# Editing an antibody Fv against an HNH domain-containing protein

The target is an HNH domain-containing protein, or possibly one domain of it: MPFASTTIRDRRRAEVRRRDGDAPCALQITADCQALGGEIDYDARPPHPRSFTVDHIVSSDEALRLGWSQAEADALDNCQAACRQCNRAKSSGAKPVDPIRVSYVNPRFI

The starting binder is an antibody Fv with heavy-chain and light-chain variable domains: VH: QVQLVQSGAEVKKPGASVKVSCKASGYTFTDYDIHWVRQAPGQGLEWMGYIIPGTGDTKYNEKFRGKATMTSDTSASTAYMELSSLRSDDTAVYYCARSWDDYVYFDYWGQGTTVTVSS VL: DIVMTQSPSTLSASVGDRVTITCKASQDISNFLAWYQQKPGKAPKLLISDASTLQSGVPSRFSGSGSGTEFTLTISSLQPDDFATYFCQQEWDAPLTFGQGTKLEIK

Backbone model:
């Protein structure tokens, strides 16, 4: 599920980068991403596979099942940085090739 | 009904310029990127680059940097591509096509604009 | 640049045949592959995204498979409307690149 609007998505994108800096990809689903330590090229744009994207930590579909509004699903606390490749993989239901999360922790969750 | 309607065929002499338009309807123009793809006679498809209509930002295939200039007018829901310093090997059909976000495949295409460059 | 190589370049077949078109990438592109159909004088039409996801309105006789470097488009029972040129396209990295095309002709 996408954000409620492209305006909200773009705002969240700027806010995630401001909050977390140039943090690595929080998903690290693919072997390529894991091999690079979650590298995101924050200045690259699509179709670059390591382009910066914003992932819903709890997907919009799961948020709806949990009784969240769209605004709650799109809230900054539910947003994290992901590379394009991993965000696409998550959307298709892929699971990490190495299920051990890399050492990165979203610094704002603590 | 999503539509991309392109301007009509052009016949140009070498050294001239041409500006092809692509008018979008049936969707929010600034929610999608507009790509340009060319097809020379009897040839395959060649990606030229895209424009992000909301910001005006562009990304070019390096082969066409300096040859193509992509712009847009959000108030008219129209994307443009200008080709400069035309040569006979610029003769092709030029398509506009849209993509969404980081999904860079093209669900809707314009009908194509034939540009013919001959002396 | 990622080179997409299709085979065969031309395929002759009869109505009712099962046909398979292959697309090979010069590097691993995961499932970042789309298939298009193009008829003479017309723009390409998207058939399949993400290597295997059939687009709305595309007949179920079309299917796609593969990941990594090798991909196939299959038409299970060829119909007269299917005689066209088919292109694969990678969307892994810029520049976006297409295969050279496979022309499907009436035998």
């Amino acid at each position: 599920m996408p954000f409620a609007s492209t305006t909200i998505r773009d705002r969240r994108r700027a806010e995630v980068r401001r909050r977390d800096g140039d943090a690595p990809c929080a998903l690290q689903i693919t072997a390529d991403c894991q091999a690079l330590g979650g590298e995101i090229d924050y200045d690259a744009r699509p179709p670059h596979p390591r382009s910066f994207t914003v992932d819903h930590i709890v997907s919009s579909d799961e948020a709806l099942r949990l009784g969240w509004s769209q605004a709650e699903a799109d809230a900054l606390d539910n947003c994290q940085a992901a590379c394009r490749q991993c965000n696409r993989a998550k959307s298709s239901g892929a699971k990490p090739v190495d299920p051990i999360r890399v050492s990165y922790v979203n610094p704002r969750f603590i | 009904q999503v539509q991309l309607v392109q301007s009509g065929a052009e016949v140009k002499k070498p050294g001239a310029s041409v500006k092809v338009s692509c008018k979008a309807s049936g969707y929010t123009f600034t929610d999608y990127d507009i790509h340009w793809v060319r097809q020379a006679p009897g040839q395959g498809l060649e990606w030229m680059g895209y424009i992000i209509p909301g910001t005006g930002d562009t990304k070019y295939n390096e082969k066409f940097r300096g040859k193509a200039t992509m712009t847009s007018d959000t108030s008219a829901s129209t994307a443009y591509m200008e080709l400069s310093s035309l040569r006979s090997d610029d003769t092709a059909v030029y398509y506009c096509a849209r993509s969404w976000d980081d999904y860079v495949y093209f669900d809707y295409w314009g009908q194509g604009t034939t540009v013919t460059v001959s002396s | 640049d990622i080179v997409m190589t299709q085979s065969p370049s031309t395929l002759s077949a009869s109505v009712g045949d099962r046909v398979t078109i292959t697309c090979k990438a010069s590097q691993d592109i995961s499932n970042f592959l789309a298939w298009y159909q193009q008829k003479p004088g017309k723009a390409p039409k998207l058939l399949i995204s993400d290597a295997s996801t059939l687009q709305s309105g595309v007949p179920s006789r079309f299917s796609g498979s593969g990941s990594g470097t090798e991909f196939t488009l299959t038409i299970s029972s060829l119909q007269p409307d299917d005689f066209a040129t088919y292109f694969c396209q990678q969307e892994w990295d810029a520049p976006l690149t297409f295969g050279q095309g496979t022309k499907l002709e009436i035998k």

Numbering is sequential along each chain and follows no antibody scheme. All structures here are computed, and each outcome is a prediction of how binding changes, with no measurement behind it.

The site has three parts. A target helix presents R84, Q85 and R88 to heavy-chain CDR-H3 and all three light-chain CDRs. A proline-rich target loop, R45 to P49, meets CDR-H2, CDR-H3 and CDR-L3. Near the target's N-terminus, P2, T6 and R9 touch CDR-H1 and CDR-H3.

Each candidate is made from the best design so far, called the parent, and compared with it.

## 1. Light-chain D93N

Light-chain D93, in CDR-L3, rests against target P49. With asparagine there, the candidate is expected to be an about equally strong binder, and the parent stays. The new side chain keeps the proline contact, which suggests that the negative charge matters little here.

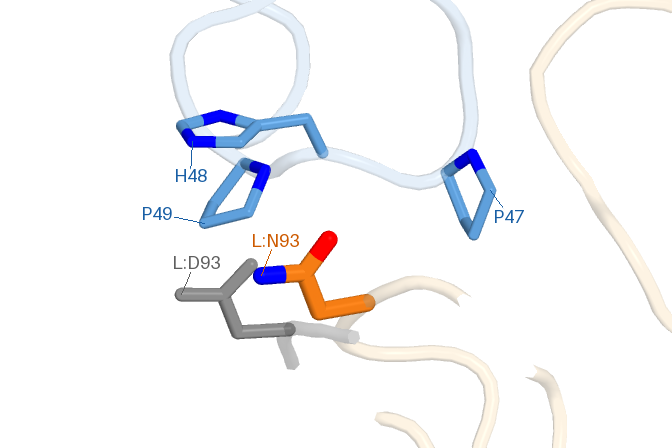
Light-chain D93N beside target P47, H48 and P49, with the old side chain gray, the new one orange and target residues blue. Here and below, any dashes link polar atoms that lie close in one sampled model; only those that persist from model to model count as bonds in the text.

## 2. Heavy-chain D31T + light-chain D50F

Heavy-chain D31, in CDR-H1, touches and hydrogen-bonds to target T6, while light-chain D50, in CDR-L2, forms a salt bridge with target R88. Replacing both is expected to give a much weaker binder.

Neither new residue can be placed reliably in the model. Removing a charge partner of the arginine is a plausible cost, but the two edits cannot be judged separately.

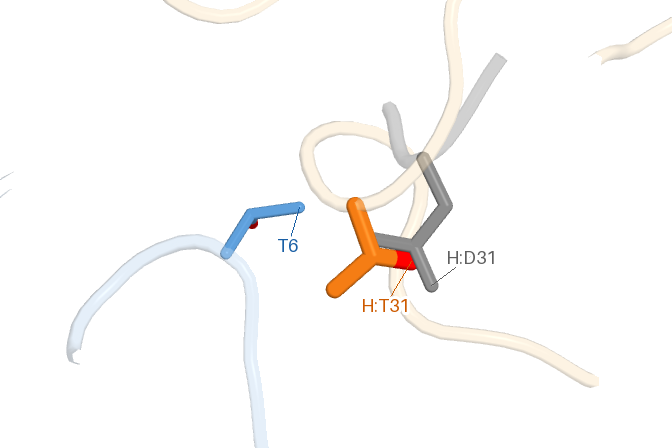
Heavy-chain D31T beside target T6.

## 3. Heavy-chain V104D

Heavy-chain V104, in CDR-H3, lies against target P47. The aspartate version is expected to be a far weaker binder. Its modelled position is too uncertain to read contacts from, though a carboxylate would probably lose hydration against a proline ring and get little in return.

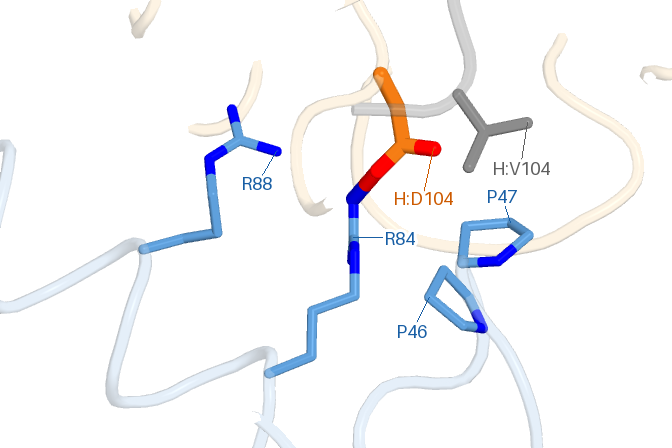
Heavy-chain V104D with target P46, P47, R84 and R88.

## 4. Heavy-chain V104F

The same valine on target P47 now becomes phenylalanine. This candidate is expected to be a stronger binder, and V104F is carried forward.

The ring reaches both target P46 and P47. Aromatic faces pair well with proline rings, so the broader nonpolar contact probably explains the gain. Elsewhere, packing appears at target S5 and H48, while some is lost at target Q85 and R88.

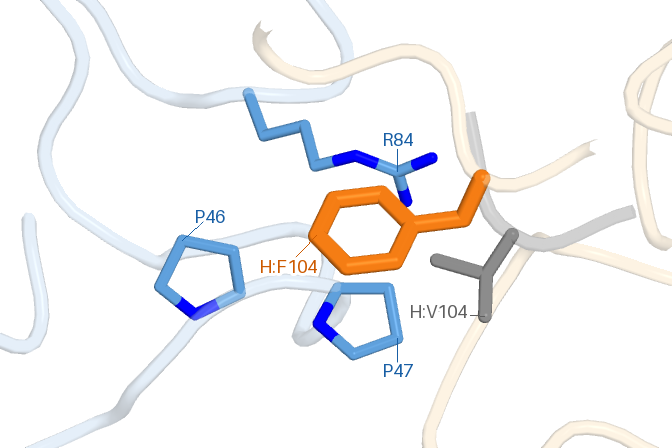
Heavy-chain V104F with target P46, P47 and R84.

## 5. Light-chain S30D + W92F

Light-chain S30, in CDR-L1, has no consistent contact with the target. Light-chain W92, in CDR-L3, sits against target P49 and Q85 and hydrogen-bonds through its backbone to target R84. Together the edits are expected to make a much stronger binder, and both enter the parent.

Light-chain D30 gains a hydrogen bond to target Q85, despite lying near the like-charged target D32. Light-chain F92 keeps the tryptophan's contacts with a smaller ring. The new bond, a better ring fit or both could be responsible.

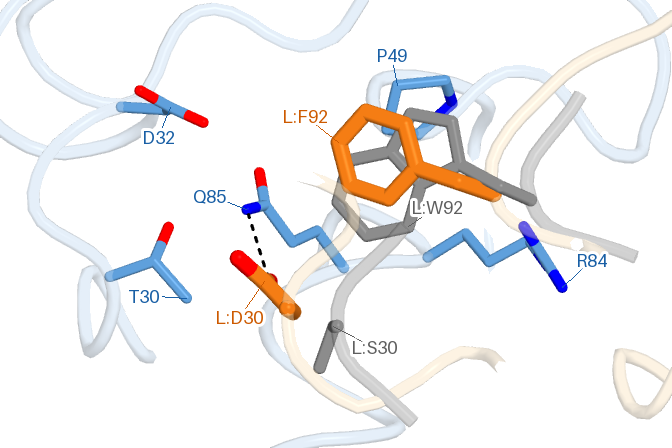
Light-chain S30D + W92F with target T30, D32, P49, R84 and Q85.

## 6. Heavy-chain D102K + Y103L

In CDR-H3, heavy-chain D102 lies along target R84 and R88 and makes backbone hydrogen bonds to both. Its neighbour Y103 touches target R88 and hydrogen-bonds to target S91. A much weaker binder is expected from this pair of edits.

The binding pose moves, and the new residues make only backbone bonds, the lysine to target R84 and the leucine to target R88. Light-chain E91 also loses its salt bridge to target R84. Lysine may be repelled by the arginines, but losing the tyrosine could matter as much.

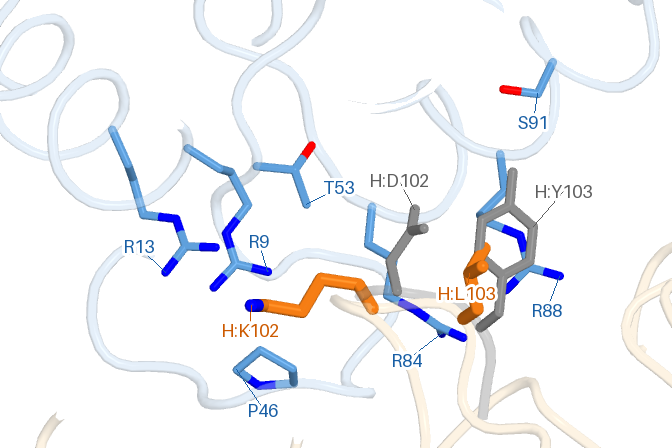
Heavy-chain D102K + Y103L with target residues including R9, R84, R88 and S91.

## 7. Heavy-chain F104D + light-chain E91D

Heavy-chain F104 covers target P46 and P47. Light-chain E91, in CDR-L3, forms salt bridges with target R84 and R88 and a backbone bond to the former. With aspartate at both positions, the Fv is expected to be a far weaker binder.

Light-chain D91 retains those interactions, and heavy-chain D104 even adds a salt bridge to target R84, but it no longer touches target P46. The extra charge pair apparently cannot offset the lost ring, the shortened acid or both.

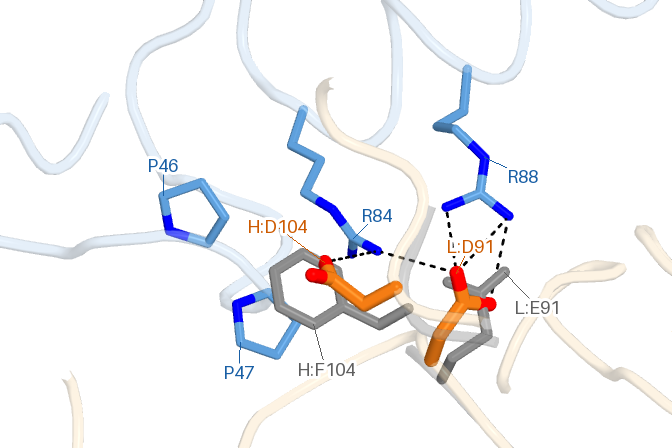
Heavy-chain F104D + light-chain E91D with target P46, P47, R84 and R88.

## 8. Heavy-chain K59D + light-chain E91W

Heavy-chain K59, in CDR-H2, leans on target R45, and light-chain E91 pairs with target R84 and R88. Editing both is expected to yield a much weaker binder.

The aspartate only grazes target R45 and P46. The tryptophan keeps the backbone bond and lies against target R88, but cannot form salt bridges. That loss probably contributes, and a new bridge between heavy-chain D33 and target R9 does not rescue the candidate.

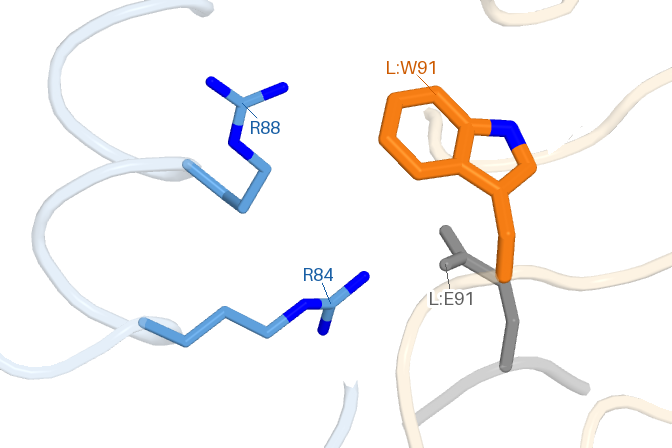
Light-chain E91W with target R84 and R88.

## 9. Light-chain E91M

Here light-chain E91, the partner of target R84 and R88, changes alone. The candidate is expected to be a far weaker binder.

Methionine preserves only the backbone bond to target R84, and heavy-chain D102 loses its backbone bond to target R88. Since methionine has roughly the reach of glutamate, the missing charge is the likely cause.

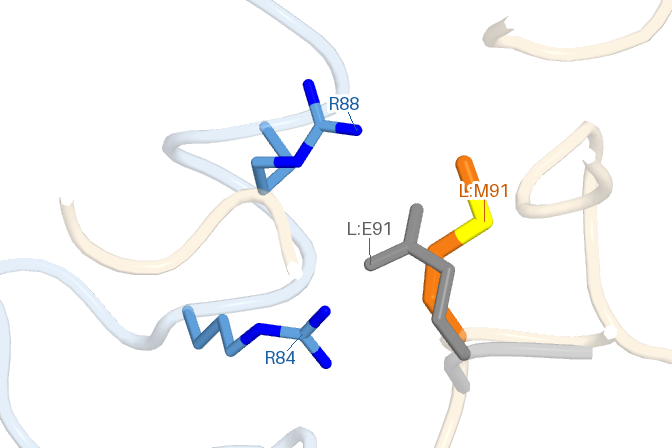
Light-chain E91M with target R84 and R88.

## 10. Light-chain F92L

Light-chain F92 touches target P49 and Q85, with a backbone bond to target R84. Leucine in its place is expected to make a much weaker binder.

All those contacts persist, so they do not explain the drop. Next door, however, light-chain E91 loses its salt bridge to target R84, while heavy-chain D101 gains one to target R13. A flat ring may help hold CDR-L3 in position.

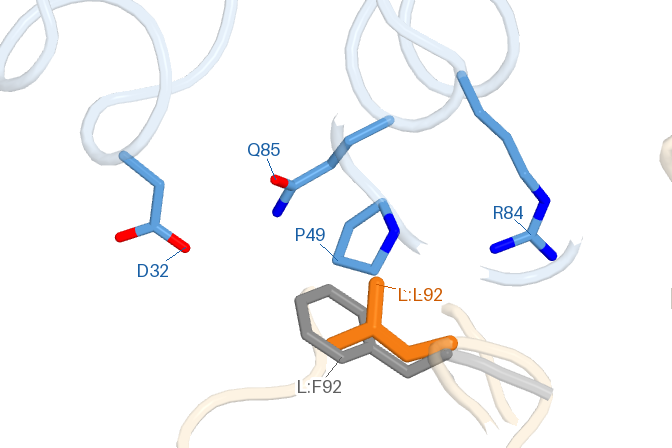
Light-chain F92L with target D32, P49, R84 and Q85.

## 11. Heavy-chain F104W

This edit enlarges the heavy-chain ring that covers target P46 and P47. The result is expected to be a much weaker binder.

Tryptophan still touches both prolines, but heavy-chain D31 loses its hydrogen bond to the backbone of target T6. The contacts say little about so large a drop; perhaps the bulkier ring disturbs how the heavy chain sits.

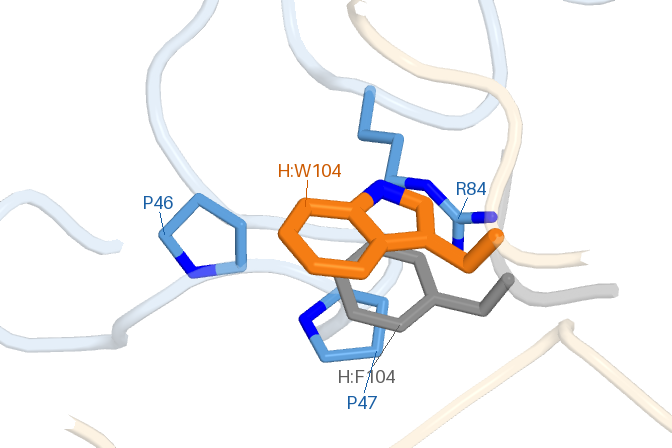
Heavy-chain F104W with target P46, P47 and R84.

## 12. Heavy-chain Y103F + light-chain F32Q

Heavy-chain Y103 rests on target R88 and hydrogen-bonds to target S91. Light-chain F32, in CDR-L1, spreads over target R84, Q85 and R88. The doubly edited Fv is expected to be a far weaker binder.

Heavy-chain F103 keeps the arginine contact without the serine bond. Light-chain Q32 hydrogen-bonds to both arginines but packs only against target R88, and the bridge from light-chain E91 to target R84 disappears. The new polar bonds seem insufficient to replace what is lost, though either edit could be responsible.

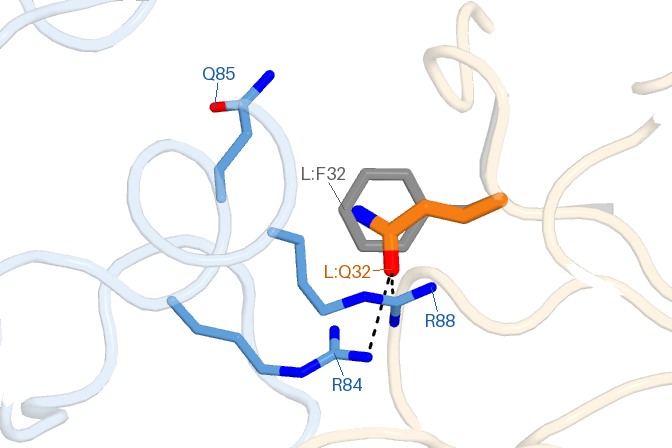
Light-chain F32Q with target R84, Q85 and R88.

## 13. Heavy-chain D31E

Heavy-chain D31 hydrogen-bonds to target T6, and glutamate lengthens it by one methylene. This candidate is expected to be a stronger binder and becomes the parent.

Heavy-chain E31 bonds to both the backbone and side chain of target T6, and also packs against target S5 and T6. The extra reach probably adds contact while preserving the carboxylate's hydrogen bonding.

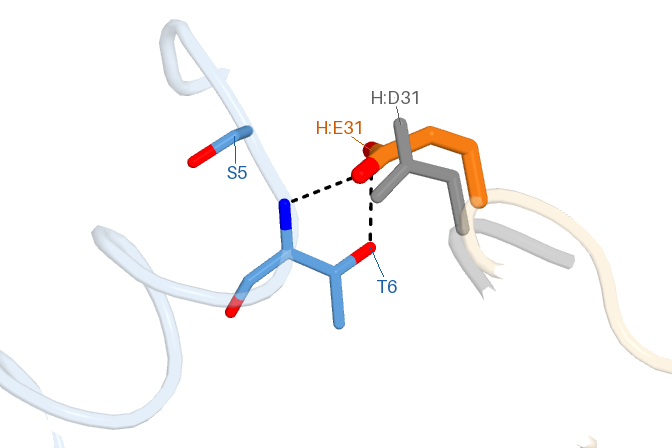
Heavy-chain D31E beside target S5 and T6.

## 14. Heavy-chain Y103L

In this parent, heavy-chain Y103 lies against target R88. Leucine, now introduced alone, is expected to give a much weaker binder.

It still touches that arginine, but light-chain E91 loses its bridge to target R84, as in both earlier candidates that replace this tyrosine. The tyrosine may help organize the charged cluster around it.

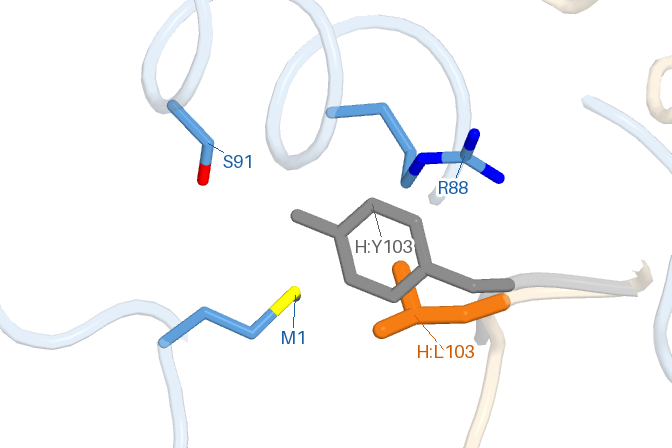
Heavy-chain Y103L with target M1, R88 and S91.

## 15. Light-chain D93V

Light-chain D93, still against target P49, becomes valine. A far weaker binder is expected.

The proline contact remains, and the contacts offer no clear explanation. Because asparagine is tolerated in an earlier parent, charge loss alone is an unlikely cause. A nonpolar, beta-branched residue may suit this loop poorly.

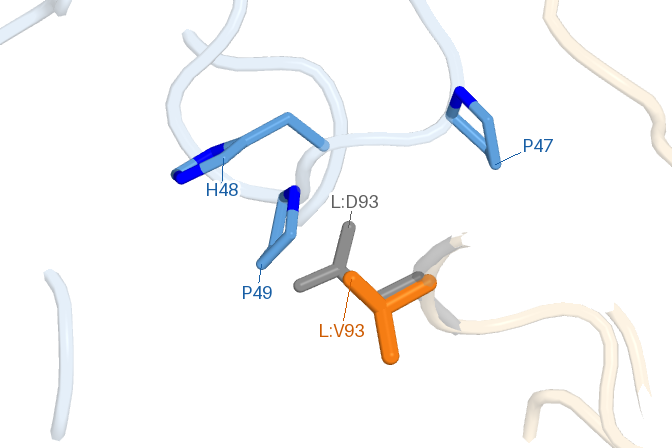
Light-chain D93V beside target P47, H48 and P49.

## 16. Heavy-chain D101V

Heavy-chain D101, in CDR-H3, forms a salt bridge with target R9. With valine there, the candidate is expected to be a much weaker binder.

Valine merely rests against the arginine. Heavy-chain D102 takes over the salt bridge and gives up its backbone bonds to target R84 and R88, suggesting that the edit draws the loop away from the helix.

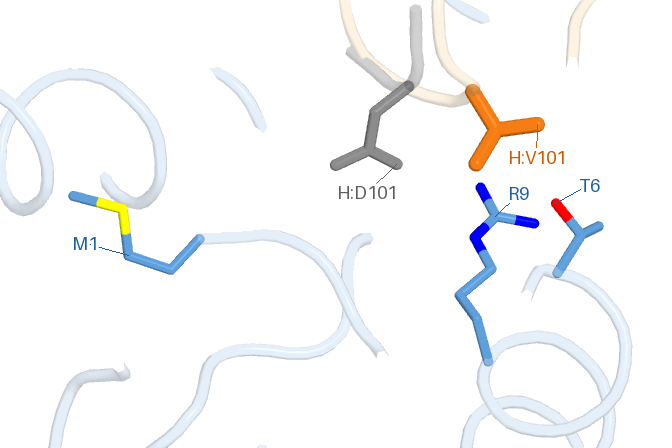
Heavy-chain D101V with target M1, T6 and R9.

## The final design and what the target favors

The best design carries heavy-chain D31E + V104F and light-chain S30D + W92F: VH: QVQLVQSGAEVKKPGASVKVSCKASGYTFTEYDIHWVRQAPGQGLEWMGYIIPGTGDTKYNEKFRGKATMTSDTSASTAYMELSSLRSDDTAVYYCARSWDDYFYFDYWGQGTTVTVSS VL: DIVMTQSPSTLSASVGDRVTITCKASQDIDNFLAWYQQKPGKAPKLLISDASTLQSGVPSRFSGSGSGTEFTLTISSLQPDDFATYFCQQEFDAPLTFGQGTKLEIK

It is expected to be a much stronger binder than the starting Fv, and its interface is modelled with confidence.

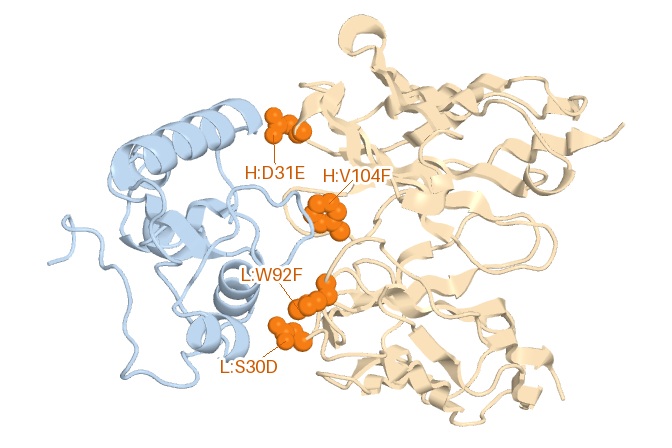
The final complex, with the target pale blue, the binder pale orange and side chains that differ from the start as orange spheres.

At the target's arginines, the predictions favor acidic partners: light-chain E91 for target R84 and R88, and heavy-chain D101 for target R9. Light-chain D50 and heavy-chain D102 also look worth keeping, though they change only in paired edits. Around these charges, aromatic rings are preferred to leucine at heavy-chain 103 and light-chain 92, and light-chain F32 may play a similar part.

On target P46 and P47, the favored residue is phenylalanine at heavy-chain 104, ahead of valine, tryptophan and aspartate. At target S5 and T6, it is glutamate at heavy-chain 31. Light-chain D30 and F92 are favored as a pair near target Q85, and light-chain 93 suits a small polar side chain.

The predictions argue against removing the acids that face arginines, putting charge or excess bulk on the prolines, and making swaps that keep their own contacts but disturb the salt bridge between light-chain E91 and target R84.